The target is an addiction module antidote protein of the HigA family, from Gammaproteobacteria.

Target sequence: MNRMHNPPHPGELIKETMETLNLSARALAKALDVAPSTVQRLISGKSDISPEMAIRLSIVIGSSEQVWMGMQDAYDLWQARQSIDVSKLRKLDFA

Starting antibody Fv, numbered sequentially along each chain: VH: QITLKESGPTLVKPTQTLTLTCTFSGFSLDAFLTFVSWIRQPPGKALEWLALIPNTGKVENNPSLKSRLTVTKDTSKNQVVLTMTNMDPVDTATYYCARESPQGGIDYWGQGTLVTVSS VL: DIQMTQSPSSLSTSVGDRVTITCRASQGISKYLAWYQQKPGKAPKLLIYEASKLQSGVASRFSGSGSGTDFTFTISSLQPEDVATYFCQQEVDDPLTFGQGTKLEIK

In silico complex, binder last:
Amino acid sequence: MNRMHNPPHPGELIKETMETLNLSARALAKALDVAPSTVQRLISGKSDISPEMAIRLSIVIGSSEQVWMGMQDAYDLWQARQSIDVSKLRKLDFA
Amino acid sequence: QITLKESGPTLVKPTQTLTLTCTFSGFSLDAFLTFVSWIRQPPGKALEWLALIPNTGKVENNPSLKSRLTVTKDTSKNQVVLTMTNMDPVDTATYYCARESPQGGIDYWGQGTLVTVSS
Amino acid sequence: DIQMTQSPSSLSTSVGDRVTITCRASQGISKYLAWYQQKPGKAPKLLIYEASKLQSGVASRFSGSGSGTDFTFTISSLQPEDVATYFCQQEVDDPLTFGQGTKLEIK
């Protein structure tokens, strides 16, 4: 599918949403039913969106679970591509 | 206008249970992102956060007091009730109920009620 | 628990002077810090939230700045009605914790 160049961590979208709604991390954490430190780690990019968090975000903020997970996947793939050495990898021969 | 008011006994003996009621108007406990907190202040000392009851009803207590605190709500009466067991003279303080703002800060406070714990 | 340390503990100065109070958190709290004013026998009044945002109805002579662990509260020109105790408070982790306060007096 379309490959994003250097996609931002999904926590940046969460941070932007909080700024738009004038909502503190503490208030968002209460709405998500998680610890405030969980929200802090997400918006600072220190933790990933888990499937459970994707469900919580889809209900509280909106969009869909698939969109939240897709943003995390796009970020993870870009980061992995910057560090992996693929020079020794070959396609298998399928007859 | 948003108002909160604490009511209950002003004198309690050691080992007794304190029950305080917060009655409020101008907002609903069921409203989205509604947070009511209990906070106390011993004479001449810093404020101490005791507990939070959000619109969901899932109470969060100060861990240092967790076994002594119970917070309940009655949405139909616009009331939140604090129960604190095994009172001691060190628990003498002004007790406030207050609303935590979703934007940040505690923006509406009751006038407070002084509870004295002595024989 | 996140400890909040204020300085000075008390301050005596003149009407019209600039007043500065500092607050330090025992760990990073980003910008989630509030400042309160409390007059004797009264409940605290919220002045500033999110380190620098002025609460509605609060005079513009009050301001705040800082992030992370170090924060500053300023009264640009002290007025007689500003005699009070001022507290900082972190809004990150439960239990919410407050500074010990700074008692402000006029000479």

Every structure and binding outcome here is a computational prediction, and none was measured.

## Candidate 1: two light-chain loops

Light Y32F/D94L/L96D had far lower predicted affinity than the starting design, which remained the current lead. Originally, light Y32 lay against target A25 and Q40, light D94 formed salt bridges with target R26 and K30, and light L96 rested on R26.

The variant could not be placed reliably, so its contacts are unknown. Removing the acid that paired with two basic residues is a plausible cause, though any of the substitutions could have contributed.

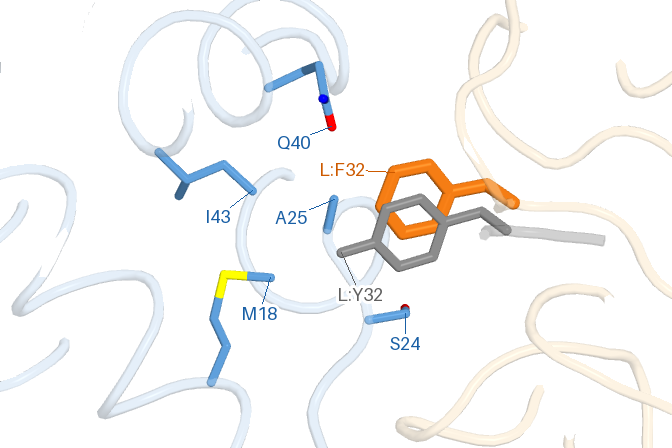
Light Y32F, with the old side chain in gray, the new one in orange, and target M18, S24, A25, Q40 and I43 in blue. Throughout, dashed lines are the polar contacts of just the one model drawn; the discussion ignores those that don't recur across predictions.

## Candidate 2: heavy 102, light 32 and light 92

Heavy P102M with light Y32E/V92Y raised predicted affinity, and this became the current lead. Heavy M102 kept the proline's backbone hydrogen bonds to target S24 and added nonpolar contact with target L23. Light E32 gave up the tyrosine's contact with target A25 but stayed against target Q40 and hydrogen-bonded to it. Light Y92 touched Q40, as valine had.

Heavy L33 also gained contact with target A31. Both the added packing and the hydrogen bond may have helped, but their effects cannot be separated here.

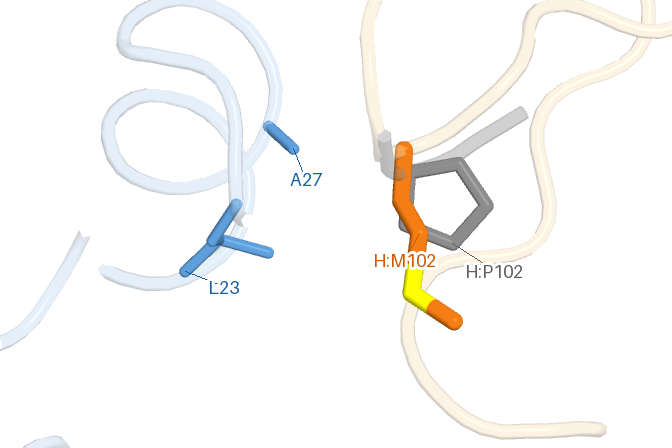
Heavy P102M beside target L23 and A27.

## Candidate 3: arginine at heavy 103

Predicted affinity was about the same with heavy Q103R, and the substitution was not kept. Glutamine had both touched and hydrogen-bonded to N22, in a target loop, whereas arginine only touched it. That hydrogen bond seems to have mattered little, or the longer side chain made up for it.

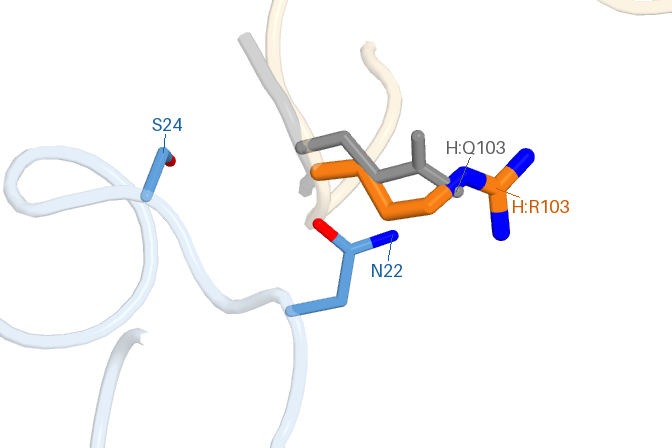
Heavy Q103R with target N22 and S24.

## Candidate 4: tryptophan at heavy 55

Heavy N55W gave higher predicted affinity and was carried forward. The asparagine, in CDR-H2, had made no consistent contact with the target. Tryptophan reached the helical target residues K30 and A31, while heavy L33 lost its contact with A31.

A broad indole ring can cover an alanine methyl group and the hydrocarbon stem of a lysine, which probably explains the gain.

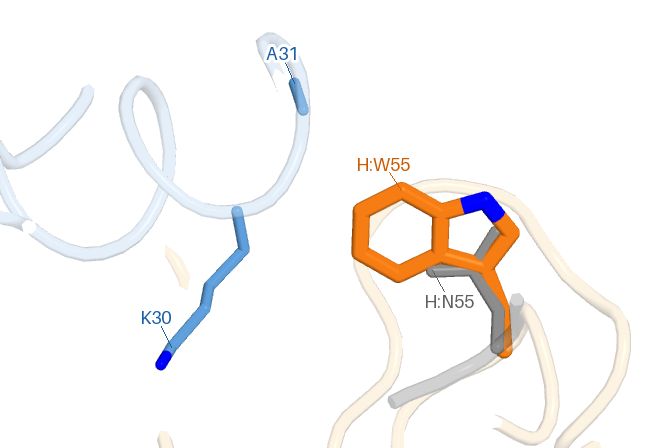
Heavy N55W next to target K30 and A31.

## Candidate 5: CDR-H3 and CDR-L2

Combining heavy M102Q/G104L with light K53S lowered predicted affinity, so the current lead stood. Heavy Q102 retained the bonds to target S24 but traded packing against target L23 for a hydrogen bond to the backbone of target N22. Heavy 104 only grazed S24 as either residue, and light 53 lost a marginal contact with N22.

Light E91, D93 and D94 gained contacts with target R26, S37 and P36, respectively. Poorer nonpolar coverage of L23 may have outweighed these, but the contacts give no clear explanation.

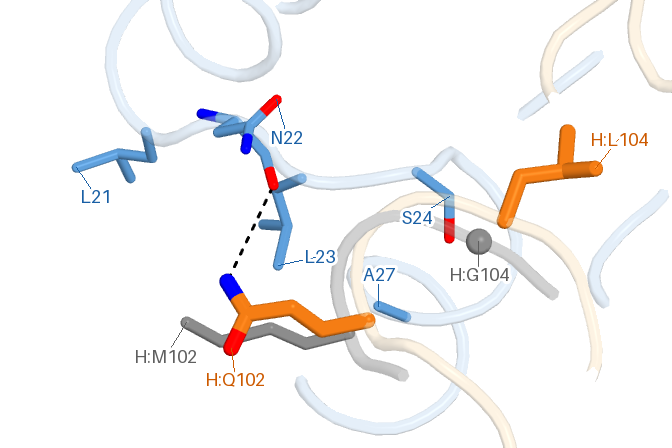
Heavy M102Q/G104L with target L21, N22, L23, S24 and A27.

## Candidate 6: a tryptophan and two acids

With heavy W55M/E100S and light D94Y, predicted affinity was far lower, and the set was dropped. In the current lead, heavy W55 covered target K30 and A31, heavy E100 paired with target R26, and light D94 paired with both R26 and K30.

No trustworthy binding geometry emerged for the variant. Serine and tyrosine cannot replace those salt bridges, so lost charge pairing is a likely explanation. Candidate 1 also removed light D94, although neither candidate changed it alone.

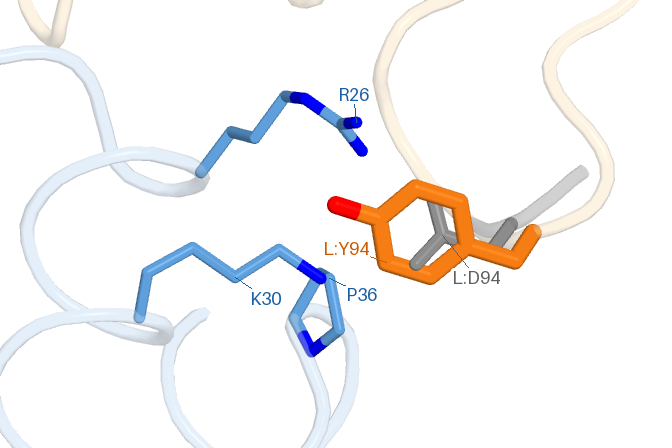
Light D94Y, laid onto the earlier design's pose, with target R26, K30 and P36.

## Candidate 7: tryptophan at heavy 52

Heavy L52W came out lower in predicted affinity, and leucine stayed. Both side chains lay against target K30, and the variant added contact between heavy L33 and target A31. These contacts do not explain the decline, though the bulky ring may have fitted poorly among the residues surrounding K30.

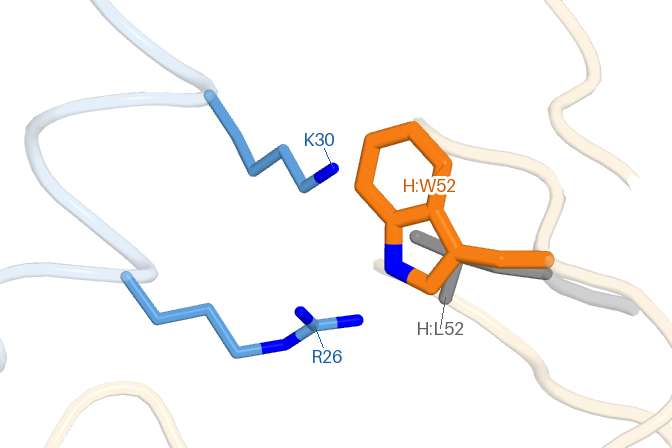
Heavy L52W near target R26 and K30.

## Candidate 8: a threonine and two tryptophans

Predicted affinity fell with heavy L33T/E60W and light E91W, leaving the current lead in place. Heavy T33 lost the leucine's contact with target L23. Heavy W60 spread over target K30, D33 and V34 but gave up the glutamate's salt bridge to K30. Light W91 pressed against target R26, which glutamate had only brushed.

Elsewhere, heavy K58 gained packing with D33, heavy W55 lost K30, and heavy Q103 lost its hydrogen bond to target N22. The added aromatic surface apparently did not repay the combined losses.

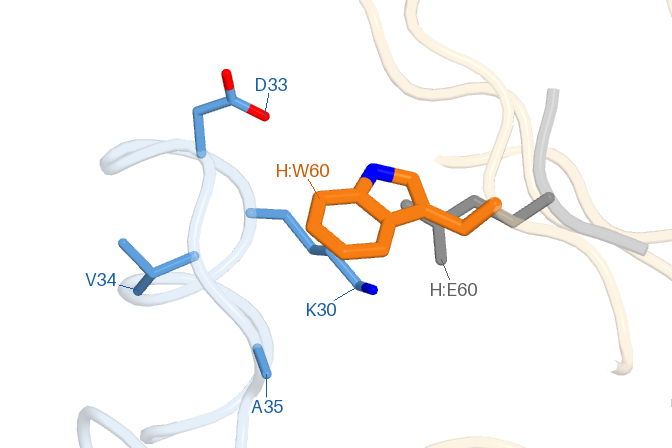
Heavy E60W with target K30, D33, V34 and A35.

## Candidate 9: phenylalanine at light 96

Light L96F lowered predicted affinity and was set aside. Leucine and phenylalanine both contacted target R26, so there was no change of partner to account for the result. Perhaps the rigid ring suited the space beside this salt-bridged arginine less well than the smaller, branched leucine.

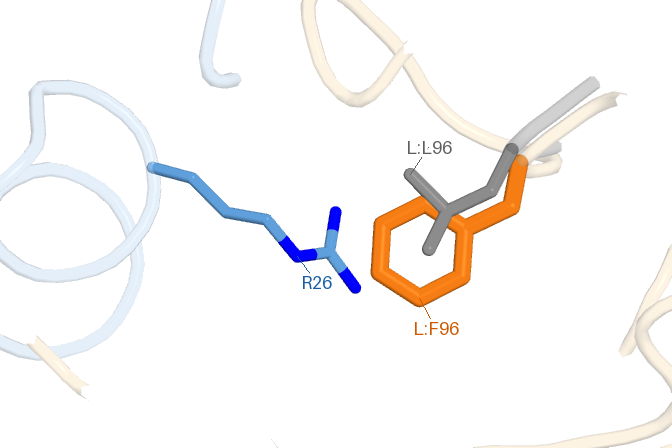
Light L96F beside target R26.

## Candidate 10: isoleucine at heavy 102

Heavy M102I left predicted affinity essentially unchanged, and methionine was retained. Isoleucine reproduced both the packing against target L23 and the hydrogen bonds to target S24. Those bonds use the binder's backbone, which may be why another aliphatic side chain of similar size served equally well.

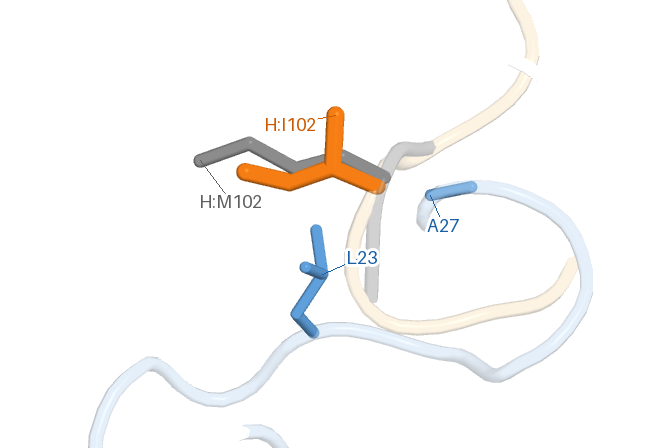
Heavy M102I with target L23 and A27.

## Candidate 11: heavy 35 and 54

Predicted affinity was higher for heavy F35I/P54L, making it the current lead. Heavy F35 had touched target A27 and K30, and the smaller isoleucine kept only K30. Heavy L54 also reached K30, where proline had made no stable contact, and light E91 settled against target R26.

The pair may have formed a better-fitting nonpolar surface around the lysine's stem, though neither substitution was tested alone.

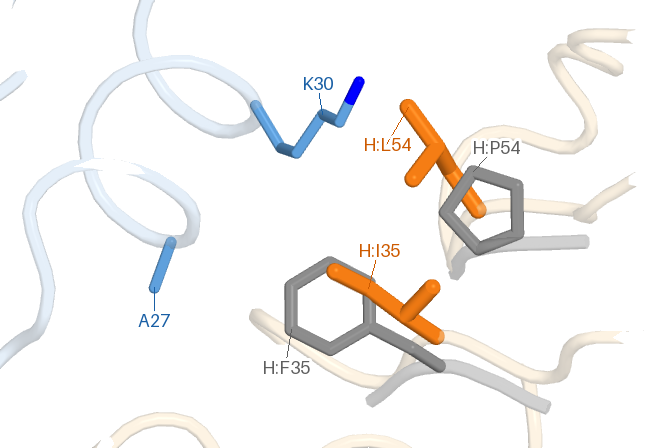
Heavy F35I/P54L near target A27 and K30.

## Candidate 12: heavy 58, light 32 and light 92

Heavy K58Y plus light E32Y/Y92L had lower predicted affinity and was not adopted. Heavy K58 had formed a salt bridge with target D33, whereas tyrosine found no steady partner. Light Y32 preserved the packing and hydrogen bonding with target Q40 and added target A25. Light L92 contacted target P36 and S37 in place of Q40, while light S30 gained packing and a hydrogen bond with Q40.

With Q40 still well engaged, the missing salt bridge is a reasonable suspect, as is the loss of the ring at light 92.

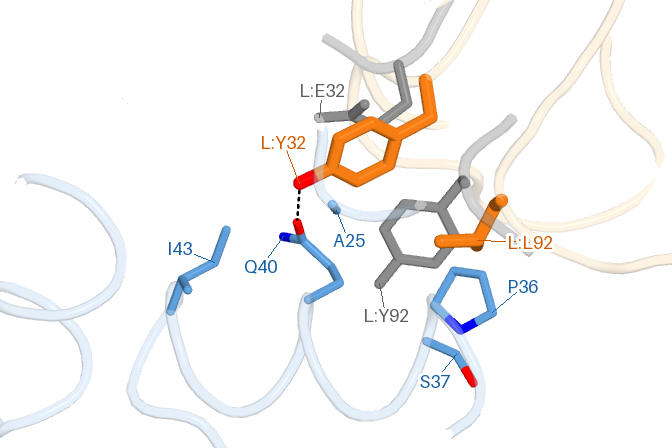
Light E32Y/Y92L with target A25, P36, S37, Q40 and I43.

## Candidate 13: two phenylalanines and a leucine

Heavy L52F/M102F with light Y92L reduced predicted affinity, and the current lead held. Heavy L52 by now only skimmed target R26 and K30, while phenylalanine sat against K30. Heavy F102 kept the bonds to target S24 and touched target L23, which methionine no longer steadily did. Light L92 kept target Q40 and added target P36.

However, heavy I35 lost K30 and light E91 lost R26. A ring at heavy 52 may have disturbed its neighbors, consistent with candidate 7, but the other substitutions could share the blame.

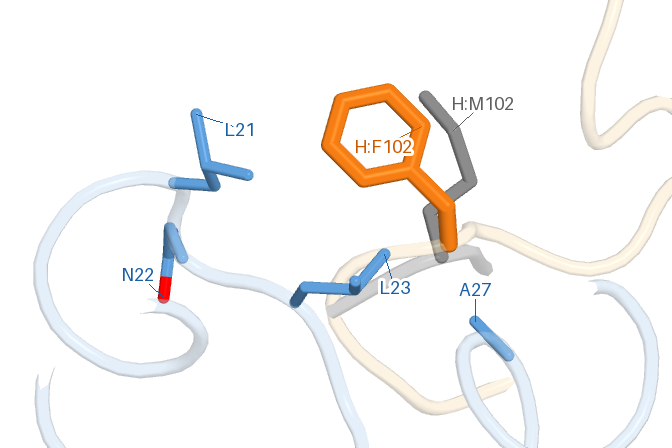
Heavy M102F alongside target L21, N22, L23 and A27.

## Candidate 14: lysine at heavy 52

Predicted affinity was far lower after heavy L52K, which was discarded. In place of a neutral leucine at the edge of contact, lysine put a positive charge close to target R26 and K30. Repulsion is the likely cause. New contacts from heavy L33 to target A31, light S30 to target Q40 and light Y92 to target S37 did not compensate.

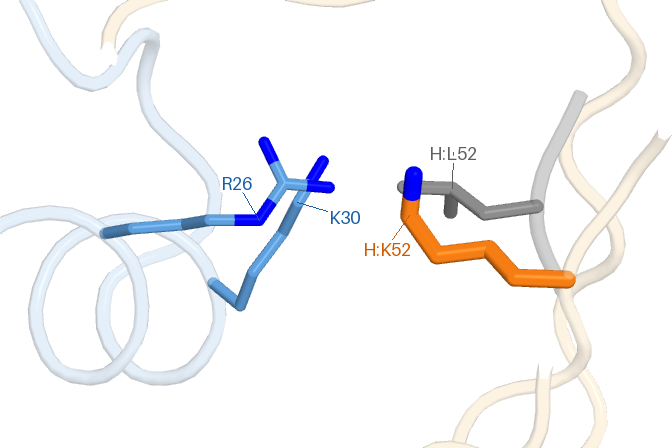
Heavy L52K with target R26 and K30.

## Candidate 15: aspartate at heavy 55

Heavy W55D made little difference to predicted affinity, so tryptophan stayed. Aspartate lost the ring's contacts with target K30 and A31 and made no lasting ones of its own. Meanwhile, heavy L33 picked up target A27, K30 and A31.

The leucine may have taken over the vacated surface, and a negative charge near this basic patch may also have helped. Tryptophan had improved on asparagine earlier, yet proved replaceable in this setting.

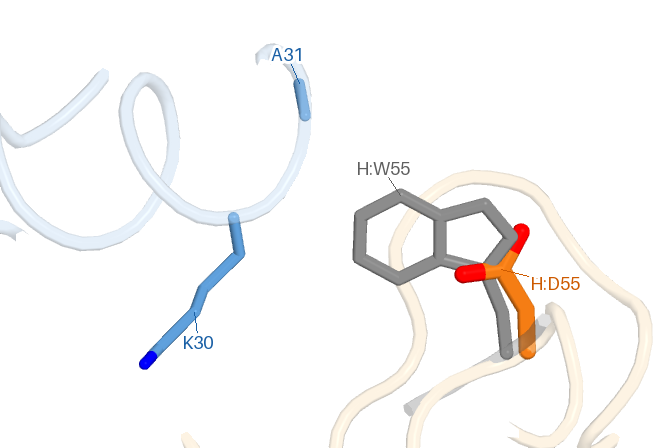
Heavy W55D near target K30 and A31.

## The best design and what the predictions favor

Candidate 11 was the best overall, with far higher predicted affinity than the start. It carried heavy F35I/P54L/N55W/P102M and light Y32E/V92Y.

Final sequence: VH: QITLKESGPTLVKPTQTLTLTCTFSGFSLDAFLTIVSWIRQPPGKALEWLALILWTGKVENNPSLKSRLTVTKDTSKNQVVLTMTNMDPVDTATYYCARESMQGGIDYWGQGTLVTVSS VL: DIQMTQSPSSLSTSVGDRVTITCRASQGISKELAWYQQKPGKAPKLLIYEASKLQSGVASRFSGSGSGTDFTFTISSLQPEDVATYFCQQEYDDPLTFGQGTKLEIK

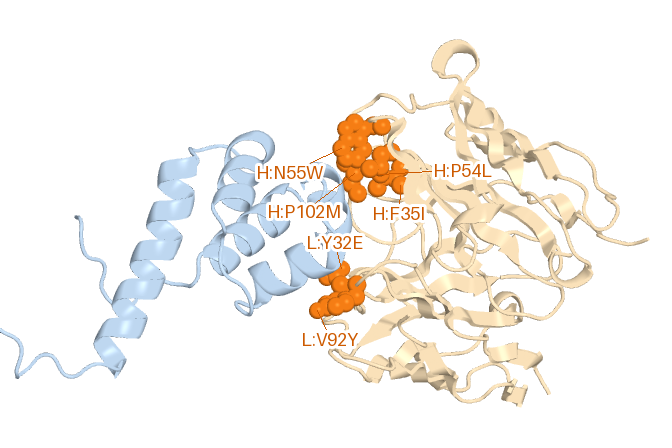
The whole final complex, with the target in pale blue, the binder in pale orange, and side chains that differ from the start as orange spheres.

The predictions favor a binder that meets target R26 and K30 with acids at heavy 60, heavy 100 and light 94, and target D33 with lysine at heavy 58. Around the charges they favor well-fitted nonpolar side chains: heavy I35, L54 and the replaceable W55 against K30, and light L96 against R26, which light E91 also touches.

At the target loop, they favor backbone hydrogen bonds from heavy 102 to S24, with methionine or isoleucine as the side chain, and accept glutamine or arginine at heavy 103 beside N22. Target Q40 is well served by a hydrogen-bonding residue at light 32 and tyrosine at light 92.

The clearest things to avoid are a positive charge at heavy 52 and bulky rings at heavy 52 or light 96. Every candidate that replaced a salt-bridging residue also had lower predicted affinity, even when it gained other contacts, although that evidence comes only from combined substitutions.